# Designing a minibinder against RlmN 1

A phenylalanine sits midway along a helix of the target, with polar side chains on one side and a second phenylalanine on the other. This site belongs to the radical SAM core domain of the probable dual-specificity RNA methyltransferase RlmN 1 from Protochlamydia amoebophila.

Target sequence: MQAGGTLCISSQIGCQMGCAFCETGRMGLLRNLTTQEILSQLFIAKFRLHFSVRNIVFMGMGEPFDNYDTVMHAFRILTDSHGFGLGNNRITISTSGCLEGIYRLLQETTPLPNLAVSLNAPNDELRNKLMPINKKYPLKELYQAIYDFCKQTSKQVLIAYVLIKEQNDSIEHAKQLTNFLSGLNVKINLIPYNPQSRDRFQSPEQSTLENFTSYLREKGFYTLLR

Starting 90-residue minibinder: MSLIERAVKKIEERLGIKVSSDFFAEMFGVYTDDFSEEEKEEAIDKGLDEAIDAVEKKRKKNGKEHKGKDNEDLLEVLEIFVEYLIKMKQ

Computed backbone of the complex, before any changes:
């Protein structure tokens, strides 16, 4: 059976998270999407553009857990076997670390989506700089939320880490990252930064990407470099 | 009975499947947001019938029973139905 396509969908117009390297962070938050607007992204892709949609990731615009009820309503409609019928393991919700949303998800009585966490830094000092949400939800508390999710659901959490030249891409950062992730049931997705016009940030050199990746793998983490 | 309930019942009875009313309502709403009530009724009473007819005809030609994958017949009907809705809009 051939692999199907992955549809990346948005949960908000704009995003209040304010990530320094994220296009949506520059916009600020304009509003939440409705259930219909979230679902219309699938309906247009599937029925108008005729894309084969096999997986859905909430990795577009917005923080899904800032629009929790609407996103979860859409999730339930997407996974209804008498509707679109996508398996719950084919849908991933990505969060910048909104702990309230993670713990709300653990209280749901229905099958759960996969969870991804946009981590992007291995220590609080750097994460405060890159992702202001870290001031509200520091790494120690984020660690506990990821641990609780993995333990309660038996699911593996995807850790996203955008590698930004001379910001978070040193071997010392890789060491800190493996120390932080120790004891968690995770896999790591390393993403080279893609510069924007007039960007203060740059993509690391290929050798830096490879060295960072190799360090994580040698420490026993399943790691994919995109 | 609401228009959505009529549409869902029509699909369920004609194809022998279960249909999520919420899923249908959201799909229909996306493509008919600017329709009059008369246009919405025409879509259900004519357009949906044509889509169901096409799927039933295709199943008989291929020898396929209507009890395929849980949602395959529904999604096939909706593909045809959405094309009808887009043409009504033009």
């Amino acid at each position: 059976m051939q692999a199907g396509g992955t549809l990346c969908i948005s949960s908000q117009i704009g995003c209040q998270m304010g990530c320094a390297f994220c296009e949506t962070g520059r916009m600020g938050l304009l509003r939440n999407l409705t259930t219909q607007e979230i679902l219309s992204q699938l309906f247009i892709a599937k029925f108008r553009l005729h894309f084969s949609v096999r997986n859905i990731v909430f990795m577009g615009m917005g923080e899904p857990f800032d629009n929790y009820d609407t996103v979860m309503h859409a999730f339930r409609i997407l996974t209804d076997s008498h509707g679109f019928g996508l398996g719950n393991n084919r849908i991933t919700i990505s969060t910048s670390g909104c702990l309230e949303g993670i713990y709300r998800l653990l209280q749901e009585t229905t099958p759960l989506p996969n969870l991804a966490v946009s981590l992007n830094a291995p220590n609080d000092e750097l994460r405060n700089k890159l992702m202001p949400i870290n001031k509200k939800y520091p790494l120690k508390e984020l660690y506990q939320a990821i641990y609780d999710f993995c333990k309660q659901t038996s699911k593996q959490v995807l850790i996203a880490y955008v590698l930004i030249k001379e910001q978070n891409d040193s071997i010392e950062h890789a060491k800190q990252l493996t120390n932080f992730l120790s004891g968690l049931n995770v896999k790591i997705n390393l993403i080279p930064y893609n510069p924007q016009s007039r960007d203060r940030f740059q993509s690391p050199e290929q050798s830096t990407l490879e060295n960072f990746t190799s360090y994580l793998r040698e420490k026993g983490f399943y790691t994919l470099l995109r | 009975m609401s228009l959505i309930e009529r549409a869902v019942k029509k699909i369920e009875e004609r194809l022998g499947i279960k249909v999520s009313s919420d899923f249908f309502a959201e799909m229909f709403g996306v493509y008919t947001d600017d329709f009059s009530e008369e246009e919405k009724e025409e879509a259900i009473d004519k357009g949906l019938d044509e889509a169901i007819d096409a799927v039933e005809k295709k199943r008989k030609k291929n020898g396929k029973e209507h009890k395929g994958k849980d949602n395959e017949d529904l999604l096939e009907v909706l593909e045809i139905f959405v094309e009808y809705l887009i043409k009504m809009k033009q």

Every structure and binding outcome here comes from computation, and none has been measured.

That central phenylalanine is the target's Phe43. The binder meets the site with helix 2, the loop before it, and helix 4. Each candidate is made from, and compared with, the baseline, the best design so far. All mutations are in the binder, and each contact names the binder residue first and its target partner second.

## Lys18Asn and Ser20Gln

Problem: Loop residues Lys18 and Ser20 both rest on the target's His82. Ser20 also touches Asp80 and forms a backbone hydrogen bond with His82. What do two amide side chains do here?

Solution: The candidate is far inferior by the score. Both positions keep their contacts, while Glu26 loses its hydrogen bond to Gln36 and Leu74 leaves Gly83. The local contacts do not explain so large a drop.

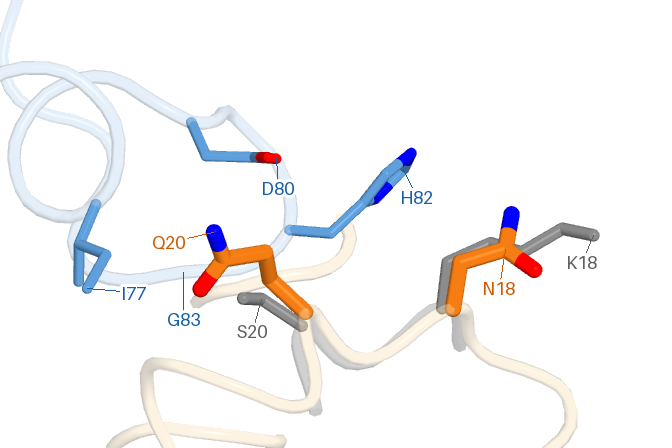
Ser20Gln and Lys18Asn near Ile77, Asp80, His82 and Gly83, with old side chains gray, new ones orange and target residues blue. Here and below, any dashes link polar atoms that lie close in one sampled model; the text goes by what most predictions agree on, which may be fewer bonds.

## Lys18Phe and Val30Leu

Problem: Lys18 touches His82, and Val30, on helix 2, packs against Gln36, Ser40 and Phe43. How do greasier replacements fare?

Solution: The modelled interaction gets much weaker, and the binder cannot be placed reliably. Leucine may fit poorly beside the target's polar Gln36 and Ser40, though Lys18Phe could equally be responsible.

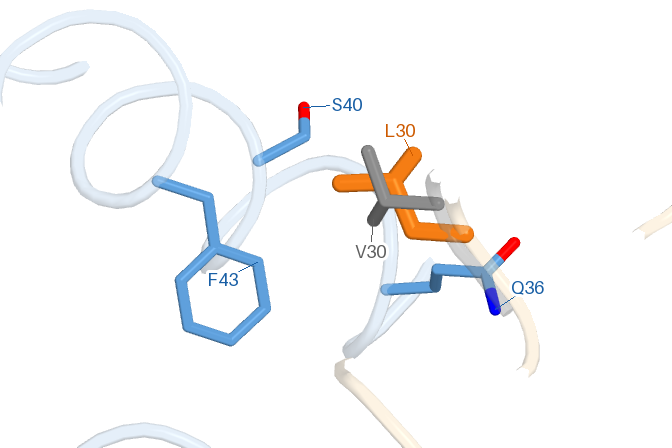
Val30Leu beside the target's Gln36, Ser40 and Phe43.

## Asp22Tyr and Leu75Glu

Problem: Asp22 lies against Ile77, and Leu75, on helix 4, against Phe84. What follows when one loses a charge and the other gains one?

Solution: By the score, this is far inferior. The pose shifts: Glu75 forms a salt bridge with Lys46 and touches Phe47, Tyr22 only grazes Arg76 and Asp80, and Phe23 leaves Phe43. The new charge pair apparently cannot repay the lost packing.

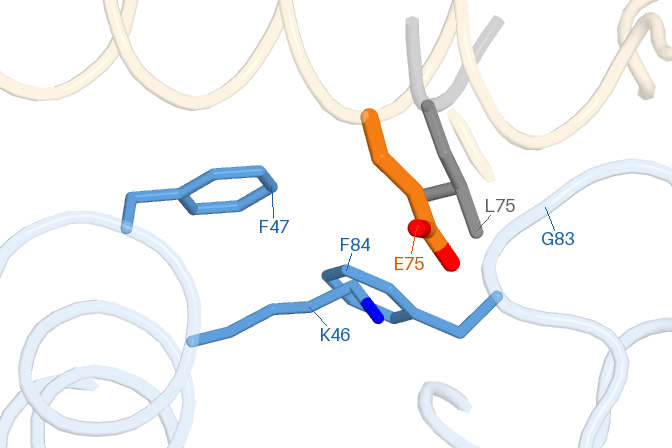
Leu75Glu with the target's Lys46, Phe47, Gly83 and Phe84.

## Glu26His and Val30Thr

Problem: Glu26 hydrogen-bonds to Gln36 and packs against Gln36, Leu39 and Phe43. Val30 touches Gln36, Ser40 and Phe43. How do a ring and a hydroxyl suit this stretch?

Solution: The modelled interaction gets stronger, and this becomes the baseline. His26 keeps glutamate's partners, adding Thr35 and a backbone hydrogen bond with Gln36. Thr30, similar in shape to valine, hydrogen-bonds to Gln36 and Ser40. Broader packing and satisfied polar groups may both contribute.

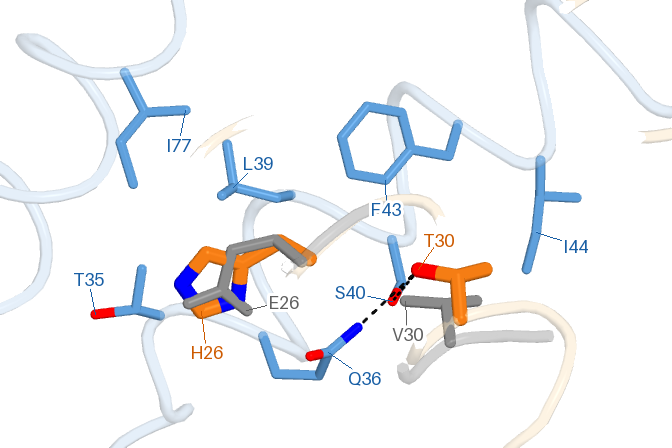
Glu26His and Val30Thr with the target's Thr35, Gln36, Leu39, Ser40, Phe43, Ile44 and Ile77.

## Asp22Gln, Phe23Tyr and Glu79Leu

Problem: Asp22 touches Ile77, while Phe23 nestles among Phe43, Ile77, Gly83 and Phe84. Glu79 forms a salt bridge with Lys46 and touches Phe47. What happens when all three change?

Solution: The result is far inferior by the score, with no dependable pose. A tyrosine hydroxyl may be costly in that hydrophobic pocket, and leucine cannot pair with the target's Lys46, but the causes cannot be separated.

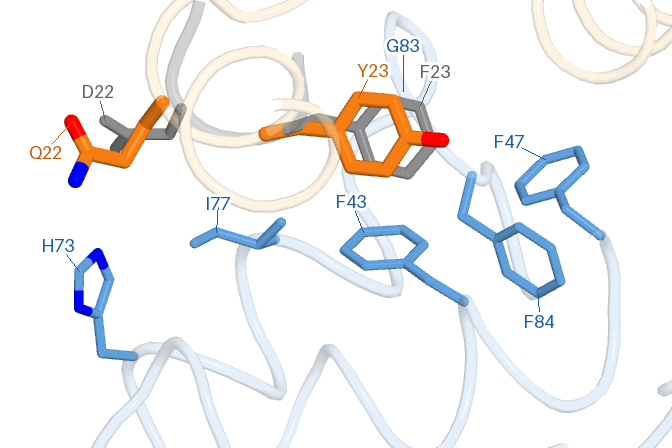
Phe23Tyr and Asp22Gln, laid onto the earlier design's pose, with the target's Phe43, Phe47, His73, Ile77, Gly83 and Phe84.

## Met27Phe and Tyr31Phe

Problem: Met27 and Tyr31 both pack against Phe43, and Tyr31 also hydrogen-bonds to its backbone. What does a pair of phenylalanines do?

Solution: This candidate is superior by the score and is carried forward. Phe27 touches Phe43 and Phe47, and Phe31 touches both plus Ile44. Elsewhere, Asp22 gains a hydrogen bond to His73. Wider coverage of the hydrophobic patch probably outweighs tyrosine's lost hydrogen bond.

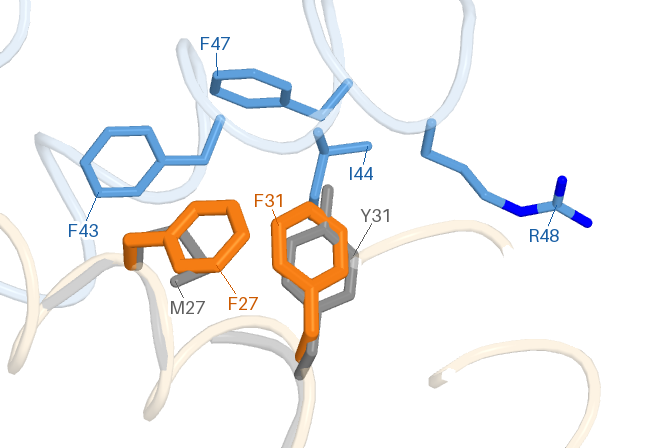
Tyr31Phe and Met27Phe with the target's Phe43, Ile44, Phe47 and Arg48.

## Lys18Arg, Leu74Asp and Glu79Lys

Problem: Lys18 rests on His82 and Leu74 on Gly83, while Glu79 pairs with Lys46 and touches Phe47. How does a new arrangement of charges fare?

Solution: The modelled interaction gets much weaker, and no trustworthy pose emerges. Lys79 might repel Lys46, and Asp74 would put a charge where leucine packed. Neither suspicion is tested alone.

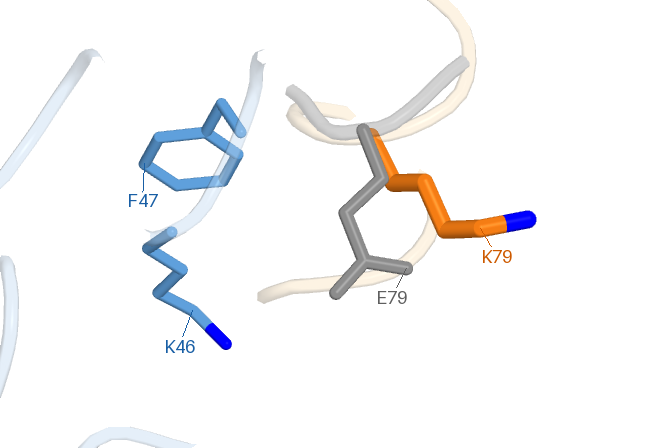
Glu79Lys, laid onto the earlier design's pose, with the target's Lys46 and Phe47.

## Ser21Tyr, Asp22Glu and Gly29Asn

Problem: Ser21 has no lasting target contact, Asp22 hydrogen-bonds to His73 and touches Ile77, and Gly29 just brushes Gln36. What do larger side chains do?

Solution: The modelled interaction gets stronger, giving a new baseline. Asn29 hydrogen-bonds to Gln36, Glu22 keeps aspartate's contacts, and Tyr21 finds no regular partner. The added hydrogen bond may help, though no mutation is isolated. Glu79 loses its salt bridge with Lys46, so that pairing seems dispensable.

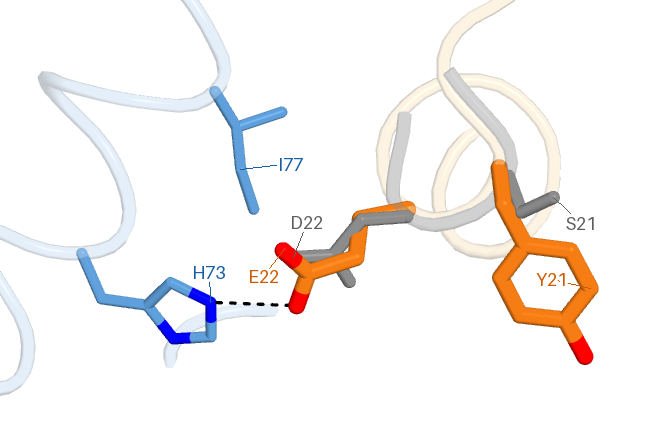
Asp22Glu and Ser21Tyr with the target's His73 and Ile77.

## Ser20Asn and Leu74Gln

Problem: Ser20 touches Asp80 and His82, bonding backbone to backbone with the latter, and Leu74 covers Gly83. How do amides suit this target loop?

Solution: They are far inferior by the score. Gln74 hydrogen-bonds to the backbone of His82, but Asn20 keeps only its packing on His82. The pose shifts, and Glu22 leaves His73 and Ile77. Together, the mutations seem to unseat the binder.

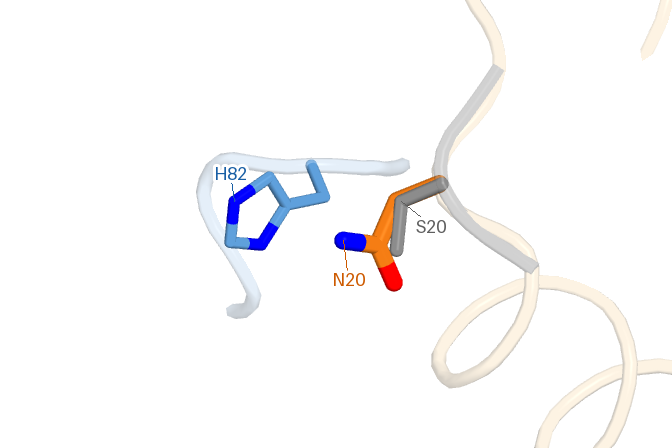
Ser20Asn beside the target's His82, with the old binder laid onto the new pose.

## His26Phe and Phe27Asn

Problem: His26 packs against Thr35, Gln36, Leu39 and Phe43 and hydrogen-bonds to Gln36. Phe27 touches Phe43 and Phe47. What if the polar and nonpolar roles are swapped?

Solution: The score is about level, and the baseline stays. Phe26 keeps the packing and the backbone hydrogen bond, loses the other hydrogen bond, and reaches His73 and Ile77. Asn27 still touches both target phenylalanines. Either ring may serve at 26, although gains and losses could be cancelling.

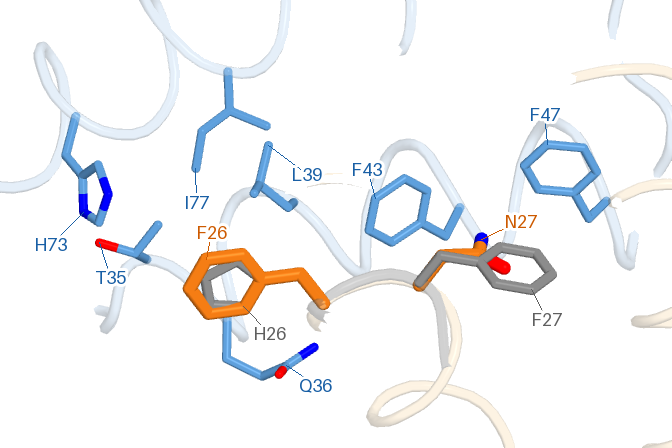
His26Phe and Phe27Asn with the target's Thr35, Gln36, Leu39, Phe43, Phe47, His73 and Ile77.

## Val19Ser and Phe23Trp

Problem: Val19 grazes His82, and Phe23 sits among Phe43, Ile77, Gly83 and Phe84. How do a smaller loop residue and a larger ring fare?

Solution: The modelled interaction gets much weaker. Ser19 still grazes His82, but Trp23 misses Phe84, Asn71 loses its hydrogen bond to the Phe84 backbone, and Leu74 leaves Gly83. Tryptophan may be too bulky, though serine could also unsettle the binder's loop.

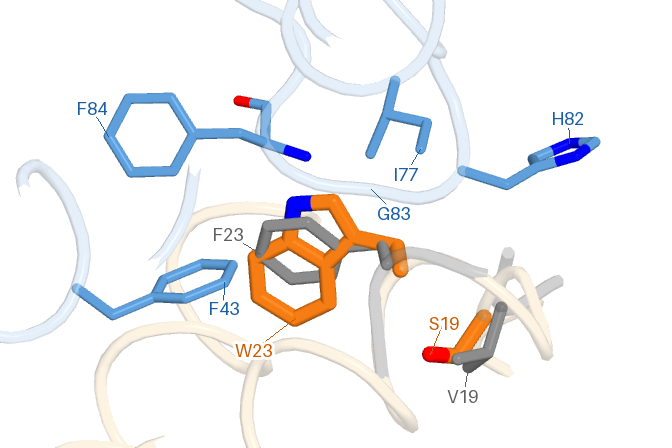
Phe23Trp and Val19Ser with the target's Phe43, Ile77, His82, Gly83 and Phe84.

## Val19Asn and Thr30Ile

Problem: Val19 skims His82. Thr30 hydrogen-bonds to Gln36 and Ser40 and packs against Ser40, Phe43 and Ile44. What happens when the first turns polar and the second nonpolar?

Solution: This proves far inferior by the score. Asn19 has no persistent contact, and Ile30 trades all of threonine's contacts for a backbone hydrogen bond with Arg48. Asn29 also loses Gln36. Like the leucine result, this suggests that position 30 favors a small residue.

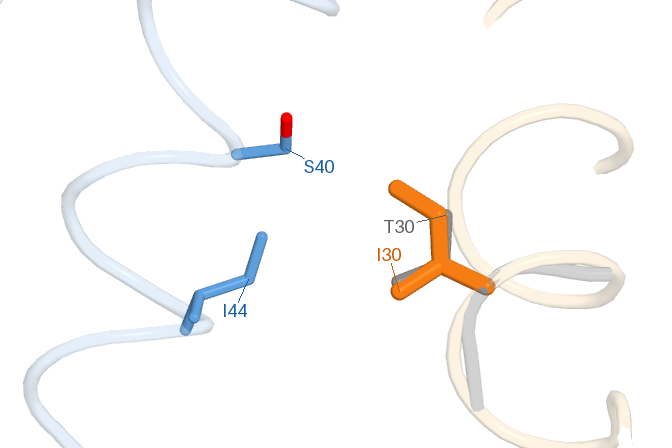
Thr30Ile with the target's Ser40 and Ile44, the old binder laid onto the new pose.

## His26Asn and Asp70Lys

Problem: His26 spans Thr35, Gln36, Leu39 and Phe43, hydrogen-bonding to Gln36, while Asp70 hardly reaches His82. What do a shorter side chain and a reversed charge bring?

Solution: The modelled interaction gets much weaker, and the binder adopts a different pose. Asn26 now hydrogen-bonds to His73 and touches Ile77, and Lys70 has no stable partner. Asparagine may be too small to cover the surface that glutamate, histidine and phenylalanine reach.

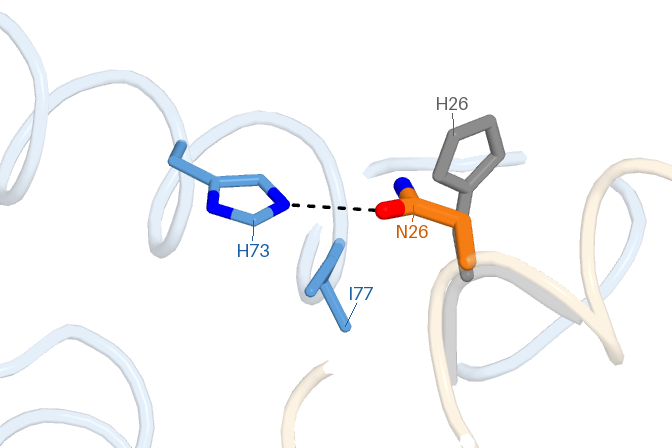
His26Asn with the target's His73 and Ile77, the old binder laid onto the new pose.

## Phe23Trp and His26Asn

Problem: Phe23 touches Phe43, Ile77, Gly83 and Phe84, and His26 lies across Thr35, Gln36, Leu39 and Phe43. What comes of enlarging one while shrinking the other?

Solution: The pair is far inferior by the score, in a different pose. Trp23 hydrogen-bonds to the Ile77 backbone and touches Asp80, His82, Gly83 and Phe84. Asn26 again turns to His73 and Ile77. Neither reaches Phe43, which probably contributes to the drop.

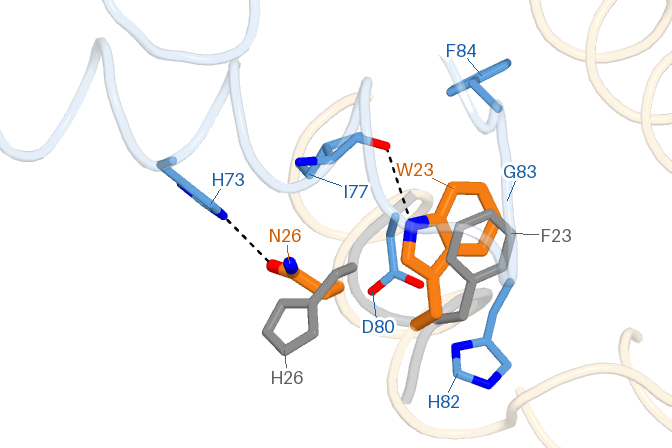
Phe23Trp and His26Asn with the target's His73, Ile77, Asp80, His82, Gly83 and Phe84, the old binder laid onto the new pose.

## Ala25Ser and Phe81Leu

Problem: Neither Ala25 on helix 2 nor Phe81 on helix 4 touches the target consistently. What does changing them do?

Solution: The modelled interaction is essentially unchanged, so the baseline stands. Both replacements stay off the interface, which likely explains the tolerance. Asn29 loses its hydrogen bond to Gln36, while Ile86 gains contact with Arg48.

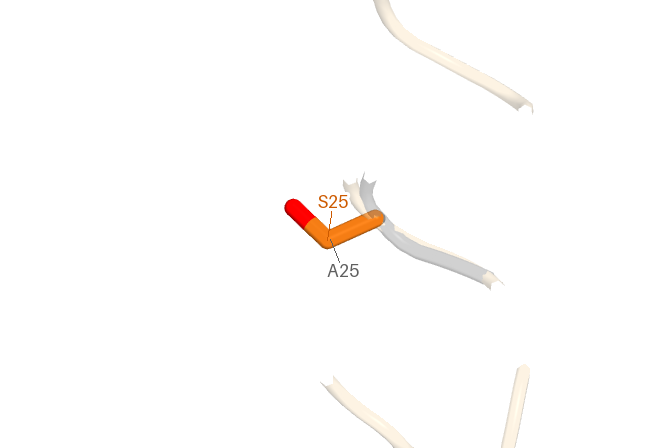
Ala25Ser, with no target residue close enough to be drawn.

## Leu75His and Leu78Met

Problem: Leu75 packs against Phe84 and Leu78 against Phe47. How do a ring and a flexible chain compare?

Solution: They roughly tie by the score, and the baseline is kept. His75 retains Phe84, adds Lys46 and Phe47, and hydrogen-bonds to the Gly83 backbone. Met78 retains Phe47. Preserving the original packing may suffice, since the extra contacts bring no evident gain.

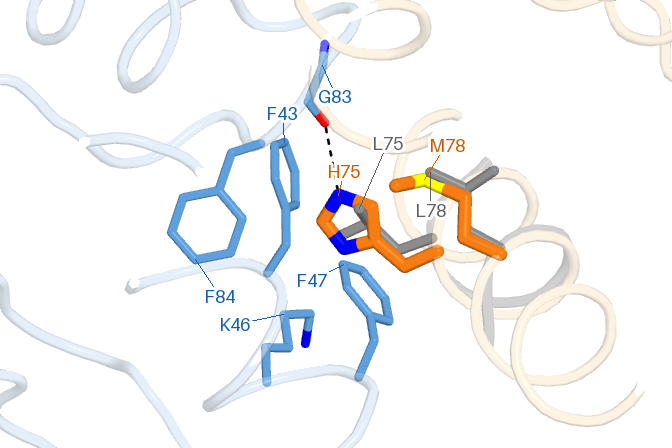
Leu75His and Leu78Met with the target's Phe43, Lys46, Phe47, Gly83 and Phe84.

## The resulting design

The best design carries Ser21Tyr, Asp22Glu, Glu26His, Met27Phe, Gly29Asn, Val30Thr and Tyr31Phe, all on helix 2. It is far superior to the start by the score, and its interface is predicted with confidence.

Final sequence: MSLIERAVKKIEERLGIKVSYEFFAHFFNTFTDDFSEEEKEEAIDKGLDEAIDAVEKKRKKNGKEHKGKDNEDLLEVLEIFVEYLIKMKQ

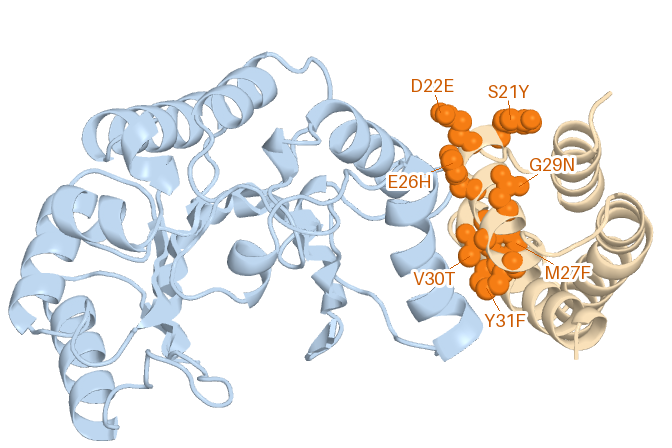
The whole final complex, with the target pale blue, the binder pale orange and side chains that differ from the start as orange spheres.

## What this target wants

The predictions favor hydrophobic coverage of the target's Phe43 and Phe47. Binder Phe23 fits between Phe43, Ile77 and Phe84, while Phe27 and Phe31 span Phe43 and Phe47, although asparagine is tolerated at 27 alongside Phe26. On helix 4, positions 74, 75, 78 and 82 supply further packing, with leucine at the first three and valine at the last. Histidine at 75 with methionine at 78 serves about as well.

Around the target's Gln36 and Ser40, the predictions favor a ring at binder position 26, a small hydrogen-bonding threonine at 30, and possibly asparagine at 29. An acidic residue at 22 suits the target's His73, and the binder's Lys18 and Ser20 are best left against His82.

The predictions disfavor candidates with larger rings at 23, asparagine at 26, leucine or isoleucine at 30, acids at 74 or 75, leucine or lysine at 79, or changes to loop residues 18 to 20. Because mutations always come in groups, these preferences remain inferences.